# Substitutions in a minibinder against a Glycoside Hydrolase Family 16 protein

The target was a Glycoside Hydrolase Family 16 protein from Diversisporales, possibly a single domain of it. The site consisted mainly of β-strands and adjoining loops.

Target sequence: MMHYGTVSVEMKANGVGGVVTALCLMSREGDEFDWETVGKDIEHAQTDYFYKGVHKTGVDGIIHAFPDGGTIDSDYHTYTIEWGPKRTIWSIDGFTVRTLERSSNFEDGVYKYPNKPSYIKLSLWDGSGCNGTAKWSNGPINWDESPDTYVSYIRKVNITCNPEYNKVITDNDDELSD

Starting binder, 70 residues: MKITILFDDDGLLIEAKEDDDRVEVELPIDPSKLPANSNLNVKLLLHKKSDGGKKGSAEIEKVSFTYVDR

Computed backbone of the complex, before any changes:
Amino acid sequence: MMHYGTVSVEMKANGVGGVVTALCLMSREGDEFDWETVGKDIEHAQTDYFYKGVHKTGVDGIIHAFPDGGTIDSDYHTYTIEWGPKRTIWSIDGFTVRTLERSSNFEDGVYKYPNKPSYIKLSLWDGSGCNGTAKWSNGPINWDESPDTYVSYIRKVNITCNPEYNKVITDNDDELSD
Amino acid sequence: MKITILFDDDGLLIEAKEDDDRVEVELPIDPSKLPANSNLNVKLLLHKKSDGGKKGSAEIEKVSFTYVDR
Repeated sequence: MMHYGTVSVEMKANGVGGVVTALCLMSREGDEFDWETVGKDIEHAQTDYFYKGVHKTGVDGIIHAFPDGGTIDSDYHTYTIEWGPKRTIWSIDGFTVRTLERSSNFEDGVYKYPNKPSYIKLSLWDGSGCNGTAKWSNGPINWDESPDTYVSYIRKVNITCNPEYNKVITDNDDELSD
Repeated sequence: MKITILFDDDGLLIEAKEDDDRVEVELPIDPSKLPANSNLNVKLLLHKKSDGGKKGSAEIEKVSFTYVDR
């Protein structure tokens, strides 16, 4: 699992309303960082984060235009999450679009900033399942009037763990046990 | 479904979870074991259900790995 570090992927996401394609960092404790694309709104991509599963609706989610123009489905774009102990940076195609400062998230004596070891997750899903999700994803998908298949492509996954916080396995310390 | 991609003496375990309308590719092992300048490629599909269900059926078609420094 990554405990601070950088993940970068090239993604050509499907542009049909209701189709969601995402890059996430996610902990077992509910810490999360997201890059998400939803169809129909093809000129934007979204960033989000959660602290221990808590989300400030309308505040933590931010929608971004592509800095050089383009759409989620016209070609590959590079999506990056640079997760540091004191700040997180989201980038599109090498351009910084969001910075989250840990110091800005201090409430009730607690820094509400994701700080737990996290998986890297790549996902595709149909947002048609419930009213809120369908509205957010510009669904539902009308499968009666659709092609049989929608595709999203992800490539060039680049991962760099922060060496100060991530133990490089150089001995028998192994977290692969089931 | 577990997929192990071997390179030299190290490996990357990739766990794919296919749940009805969602596919997720998880990297649950230490990602610092990935070789430098490598590419992981994933193709994710969302299919129309043959039974006329309201939601699509998600799957993974391809997982491949390529060294870039060659």

All structures and changes in binding came from computational prediction, with no laboratory measurement. Each candidate was built on and compared with the baseline, the best design up to that point. Substituted residues always belong to the binder.

## Ser38 to Ala

Ser38 lay in strand 4 of the starting binder, which had no reliably predicted binding mode. With alanine, predicted affinity was far higher, and this candidate became the baseline. Ala38 made no consistent target contact, so contacts did not explain the gain.

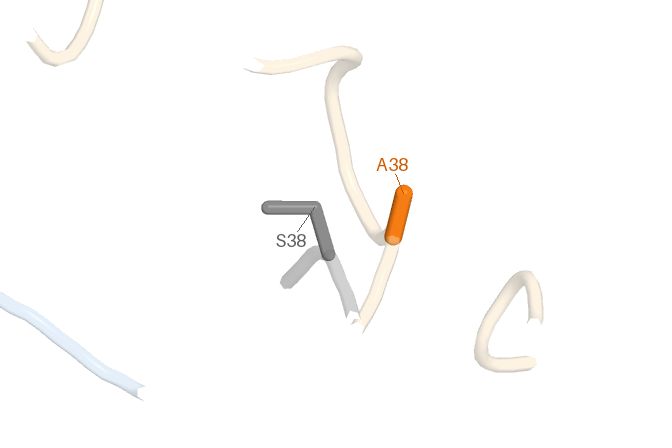
Ser38 to Ala, with the old side chain gray and the new one orange; target residues, blue in close-ups, are too distant to appear here. Only one of the repeated predictions is pictured each time, with dashes for its possible hydrogen bonds; the text counts only contacts that most of the models share.

## Leu27 to Phe

Leu27, in strand 3, lay against target Ile120, Leu122, Val157 and Ile159 and formed a backbone hydrogen bond with Ile120. The modelled interaction became weaker, and leucine was retained. Phenylalanine kept these contacts, but binder Ile29 lost target Ile120 and binder Val42 lost target Leu122. The ring may have crowded this aliphatic patch.

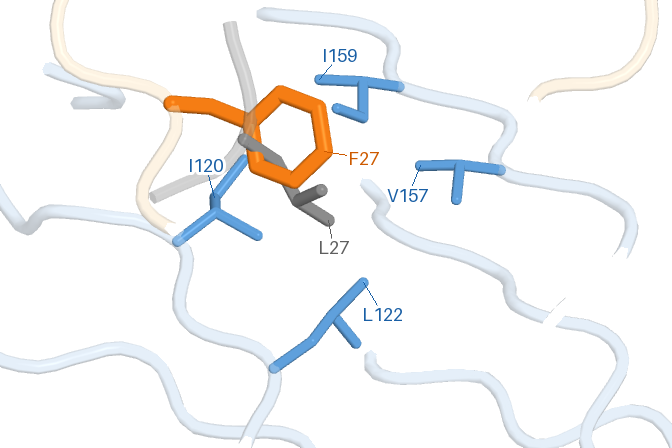
Leu27 to Phe, with target Ile120, Leu122, Val157 and Ile159.

## Pro28 to Phe, Leu46 to Met, Lys48 to Phe

Pro28, in strand 3, grazed target Ile159. In strand 4, Leu46 contacted target Asp126 and Trp143 and paired with the Tyr150 backbone, while Lys48 hydrogen-bonded to the backbones of Trp143, Ser146 and Asp148.

Predicted affinity was lower, and the baseline stood. Phe28 reached target Tyr119 and Lys121, Met46 touched Leu124, and Phe48 kept only Trp143. The binder shifted and strand 3 paired in a different register, possibly because positions 46 and 48 had lost their hydrogen bonds.

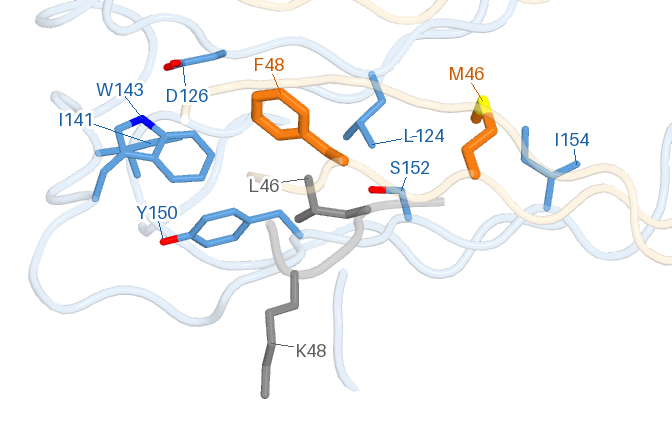
Leu46 to Met and Lys48 to Phe, with the old binder overlaid on the new pose, near target Leu124, Asp126, Trp143 and Tyr150.

## Glu24 to Arg, Glu26 to Asp, Asp30 to Gln, Val42 to Ile

In strand 3, Glu24 formed a salt bridge with target Lys121, and Glu26 rested on Tyr119. Loop residue Asp30 had no stable partner, and Val42 in strand 4 contacted target Leu122 and Ile154.

The modelled interaction was far weaker, and the candidate was discarded. No dependable binding mode remained. Repulsion between Arg24 and target Lys121 was a plausible cause, though it was not isolated.

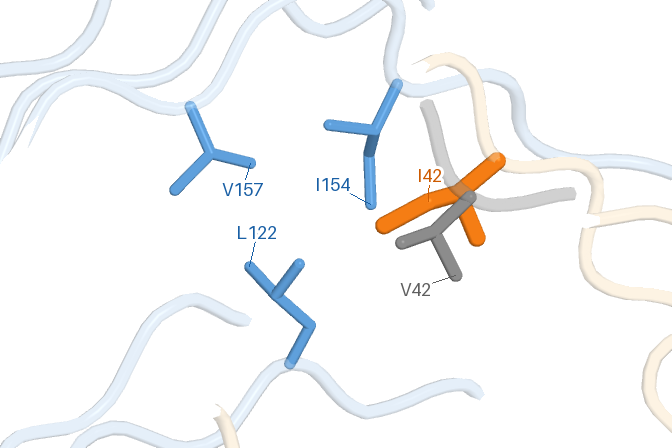
Val42 to Ile, with target Leu122, Ile154 and Val157.

## Val23 to Leu, Lys43 to Ile, Leu46 to Asn

Val23, in strand 3, paired with target Leu124. In strand 4, Lys43 lay across target Val151 and Tyr153, and Leu46 met Asp126 and Trp143. Predicted affinity fell sharply, so none was kept. The binder could no longer be placed reliably. Polar asparagine may have suited the surface near Trp143 poorly, but the other substitutions could also have contributed.

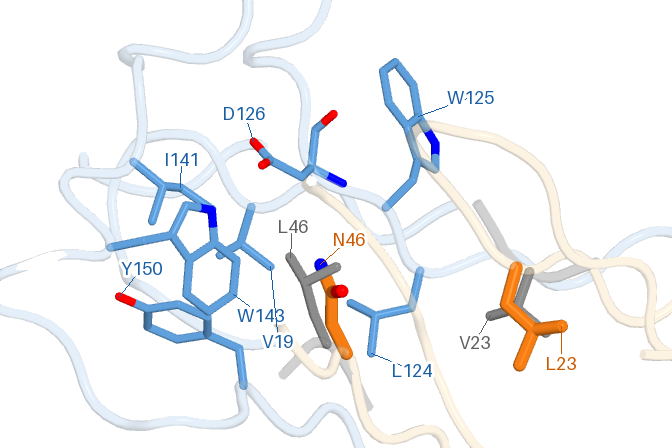
Leu46 to Asn and Val23 to Leu, with target Leu124, Trp125, Asp126 and Trp143.

## Glu15 to Ile, Pro35 to Thr, Ala36 to Val, Leu44 to Met

Glu15 in strand 2 and Pro35 and Ala36 in strand 4 lacked consistent target contacts. Leu44 touched target Ser123, Leu124 and Ile154 and paired with Ser152.

The modelled interaction grew stronger, and all four entered the baseline. Ile15 remained without a partner, Thr35 brushed target Ile159 and Thr160, and Met44 additionally reached Leu122. Binder Val36 and Leu34 gained backbone hydrogen bonds with target Ile159 and Cys161, respectively, although binder Leu40 lost one with Lys156. Strand-favoring residues may have extended the pairing, but no single substitution could be credited.

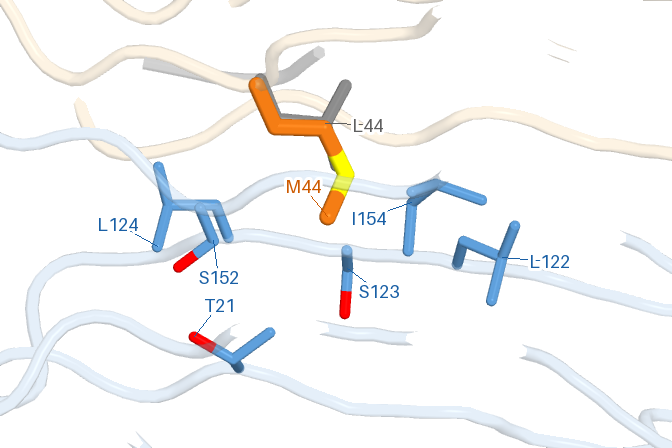
Leu44 to Met, with target Leu122, Ser123, Leu124 and Ile154.

## Pro28 to Phe

Pro28 now made only glancing contact with target Tyr119. Predicted affinity was higher with phenylalanine, which was carried forward. Its ring settled against Tyr119, while binder Ile29 exchanged target Met1 and Ile120 for Cys161. Aromatic packing and removal of a proline from the strand probably helped, suggesting that the earlier loss involving Phe28 arose from its companion substitutions.

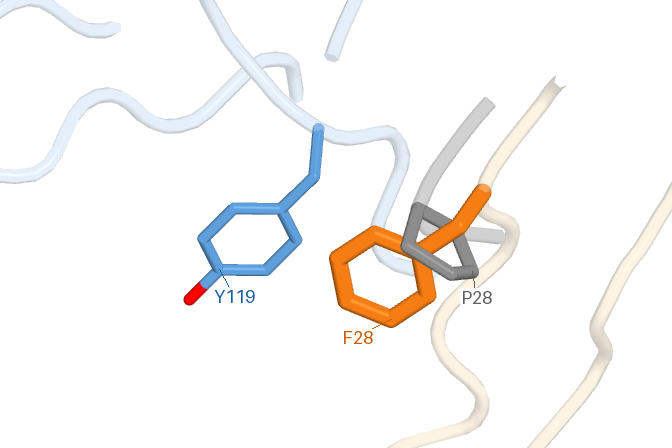
Pro28 to Phe, with target Tyr119.

## Arg22 to His, Thr35 to Val, Leu46 to Trp, Lys48 to Pro

Arg22, in strand 3, rested on target Trp125, and Thr35 skimmed Ile159 and Thr160. Leu46 lay among target Leu124, Trp125, Asp126 and Trp143, while Lys48 retained its hydrogen bonds.

The modelled interaction weakened, leaving the baseline in place. His22 and Val35 made much the same contacts as before, and Trp46 added target Val19 and the packing surface of Tyr150. Pro48 lost the lysine's hydrogen bonds, and binder residues 34, 36 and 40 lost backbone pairing. These losses probably outweighed the added packing.

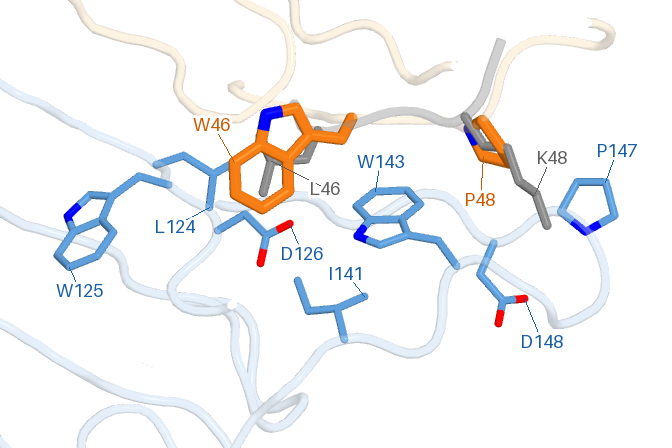
Leu46 to Trp and Lys48 to Pro, with target Trp125, Trp143, Pro147 and Asp148.

## Leu34 to Thr, Val36 to Leu, Arg70 to Leu

Leu34 paired with target Cys161 and touched Pro163, Val36 paired with Ile159, and the terminal Arg70 contacted Lys167. Predicted affinity was essentially unchanged, and the baseline was kept. Both backbone bonds survived. Leu36 gained packing against target Ile159, perhaps offsetting the loss of Pro163 and Lys167.

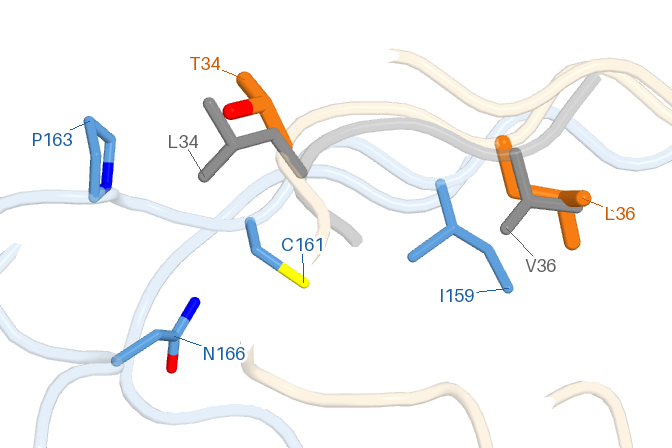
Leu34 to Thr and Val36 to Leu, with target Ile159, Cys161 and Pro163.

## Val42 to Ile

Val42 met target Ile154 through both backbone and side chain. The modelled interaction stayed about the same, and isoleucine was not adopted. It reproduced both contacts, as expected of a similar β-branched residue.

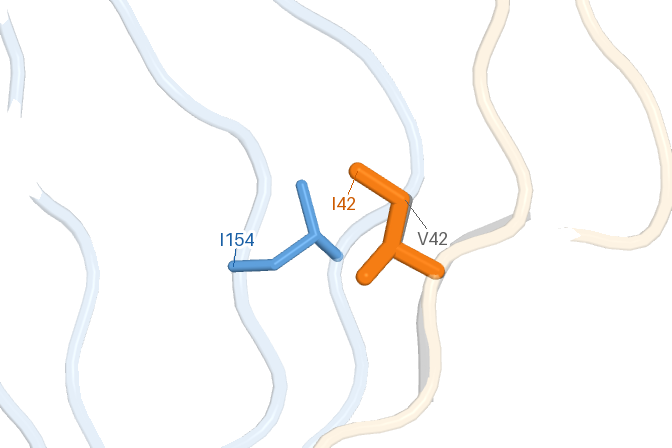
Val42 to Ile, with target Ile154.

## Lys54 to Leu

Lys54, in strand 5, leaned on target Trp143. Leucine made little difference to predicted affinity and was not retained. It additionally reached target Asp126 and Tyr150, but binder Leu46 traded Asp126 and Trp143 for Val19 and Tyr150. Packing seemed to be redistributed without net benefit.

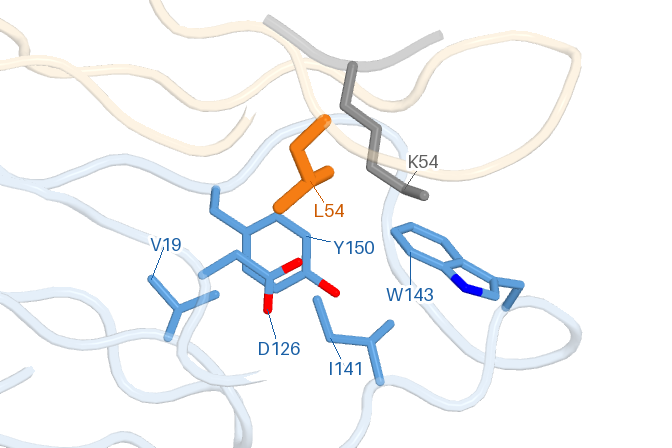
Lys54 to Leu, with target Asp126, Trp143 and Tyr150.

## Arg22 to Leu, Glu24 to Asp, Glu26 to Gln, Leu46 to Phe

Arg22 contacted target Trp125, Glu24 bridged to Lys121, Glu26 touched Tyr119, and Leu46 sat beside Trp143. This candidate had lower predicted affinity and was set aside. Leu22 and Gln26 kept their partners, and Phe46 broadened its packing to target Val19, Ile141 and Tyr150. However, the shorter Asp24 lost the salt bridge, and binder Lys48 lost its bond to target Ser146. Either loss could have contributed.

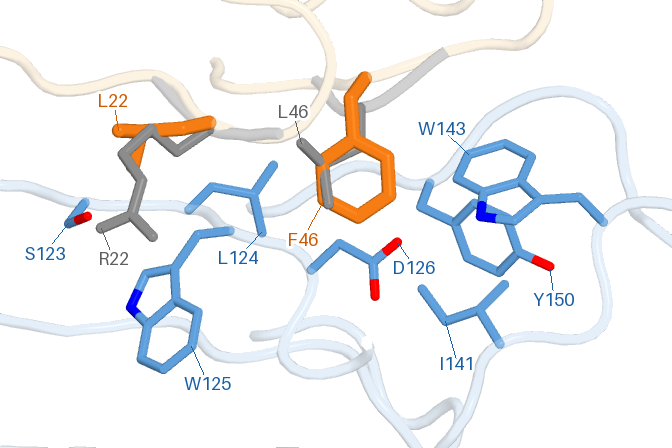
Leu46 to Phe and Arg22 to Leu, with target Leu124, Trp125, Ile141, Trp143 and Tyr150.

## Arg22 to Lys, Lys33 to Ser, Val42 to Pro

Arg22 lay on target Trp125, loop residue Lys33 grazed Cys161, and Val42 paired with Ile154. A weaker modelled interaction resulted, and the baseline remained. All three positions kept their partners, so contacts offered no clear explanation. Proline, which cannot donate a backbone hydrogen bond, may have strained strand 4.

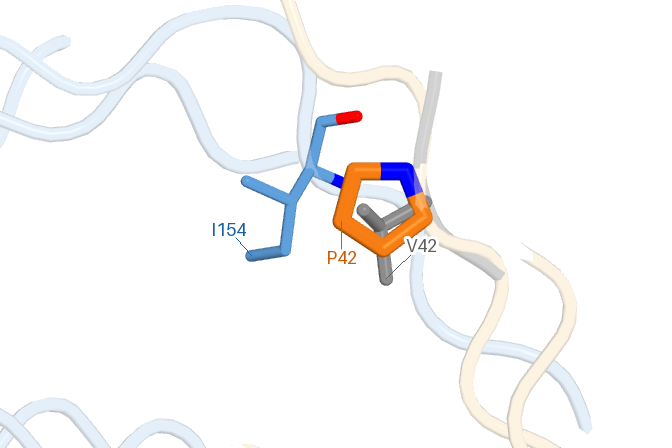
Val42 to Pro, with target Ile154.

## Glu26 to Asp, Asp30 to Gln, Val42 to Ile

Glu26 touched target Tyr119, Asp30 had no regular partner, and Val42 paired with Ile154. Predicted affinity rose, making this candidate the baseline. Asp26 kept target Tyr119 and added a salt bridge to Lys121, while Gln30 and Ile42 gained no partners.

The bridge was the likeliest contributor, since Ile42 alone had been neutral, although Gln30 was never tested separately. The result also implicated Arg24 in the earlier loss involving these substitutions, albeit on a different baseline.

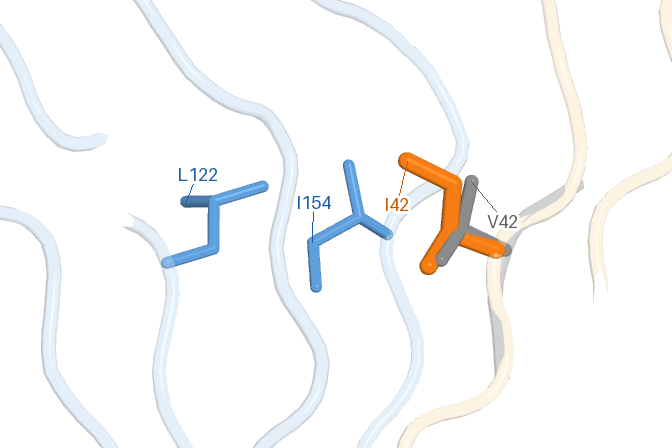
Val42 to Ile, with target Leu122 and Ile154.

## Asp26 to Gly, Leu34 to Ala, Ala38 to Glu

Asp26 bridged to target Lys121, Leu34 touched Pro163, and Ala38 now lay against Val157. The modelled interaction became much weaker, and the candidate was dropped. Gly26 lost the salt bridge, while Ala34 and Glu38 kept their backbone bonds but lost their packing. Flexible glycine within a strand and a charge beside hydrophobic Val157 may both have been costly.

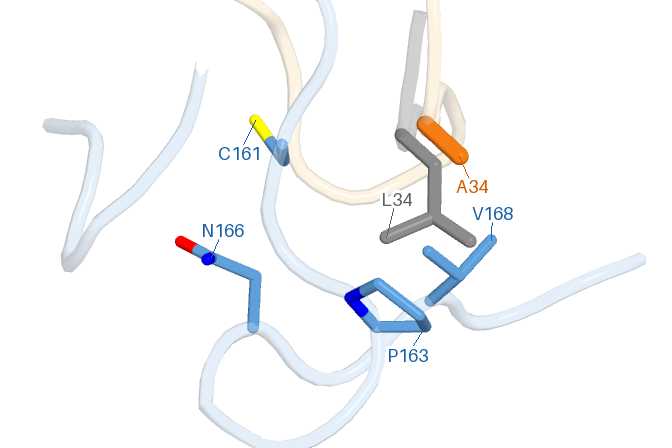
Leu34 to Ala, with target Cys161, Pro163, Asn166 and Val168.

## Final design and what the target favored

The best design overall carried Ile15, Asp26, Phe28, Gln30, Thr35, Val36, Ala38, Ile42 and Met44. Its interface was confidently modelled, and its predicted affinity was far higher than at the start.

Final binder: MKITILFDDDGLLIIAKEDDDRVEVDLFIQPSKLTVNANLNIKMLLHKKSDGGKKGSAEIEKVSFTYVDR

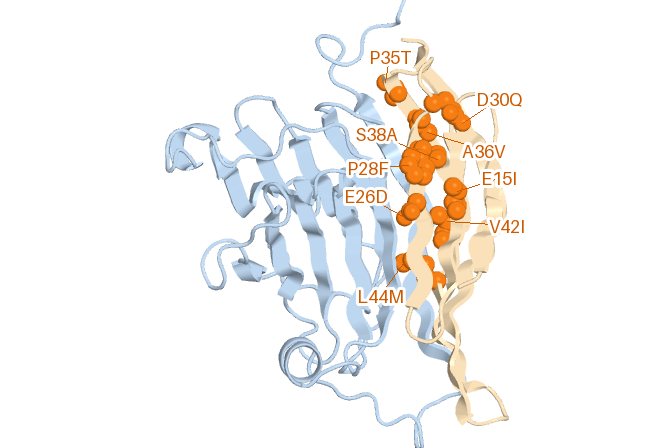
The final complex, with the target pale blue, the binder pale orange and substituted side chains as orange spheres.

The predictions favored backbone pairing along two binder strands: strand 3 with target Ile120 to Asp126, and strand 4 with Asp148 to Cys161. Aliphatic side chains at binder positions 27, 42, 44 and 46 covered the hydrophobic surface formed by target Ile120, Leu122, Leu124, Trp143 and Ile154. Alanine was preferred to serine at 38, and phenylalanine to proline at 28, beside target Tyr119. The best model also placed acidic residues at 24 and 26 against target Lys121, and used Lys48 to hydrogen-bond with the loop containing target Trp143 and Ser146.

The predictions argued against an aromatic ring at 27. More tentatively, because these changes came in groups, they disfavored positive charge at 24, glycine at 26, glutamate at 38, proline at 42, and replacement of Leu46 or Lys48. Extra hydrophobic contact did not reliably raise predicted affinity, particularly when hydrogen bonds or salt bridges were lost alongside it.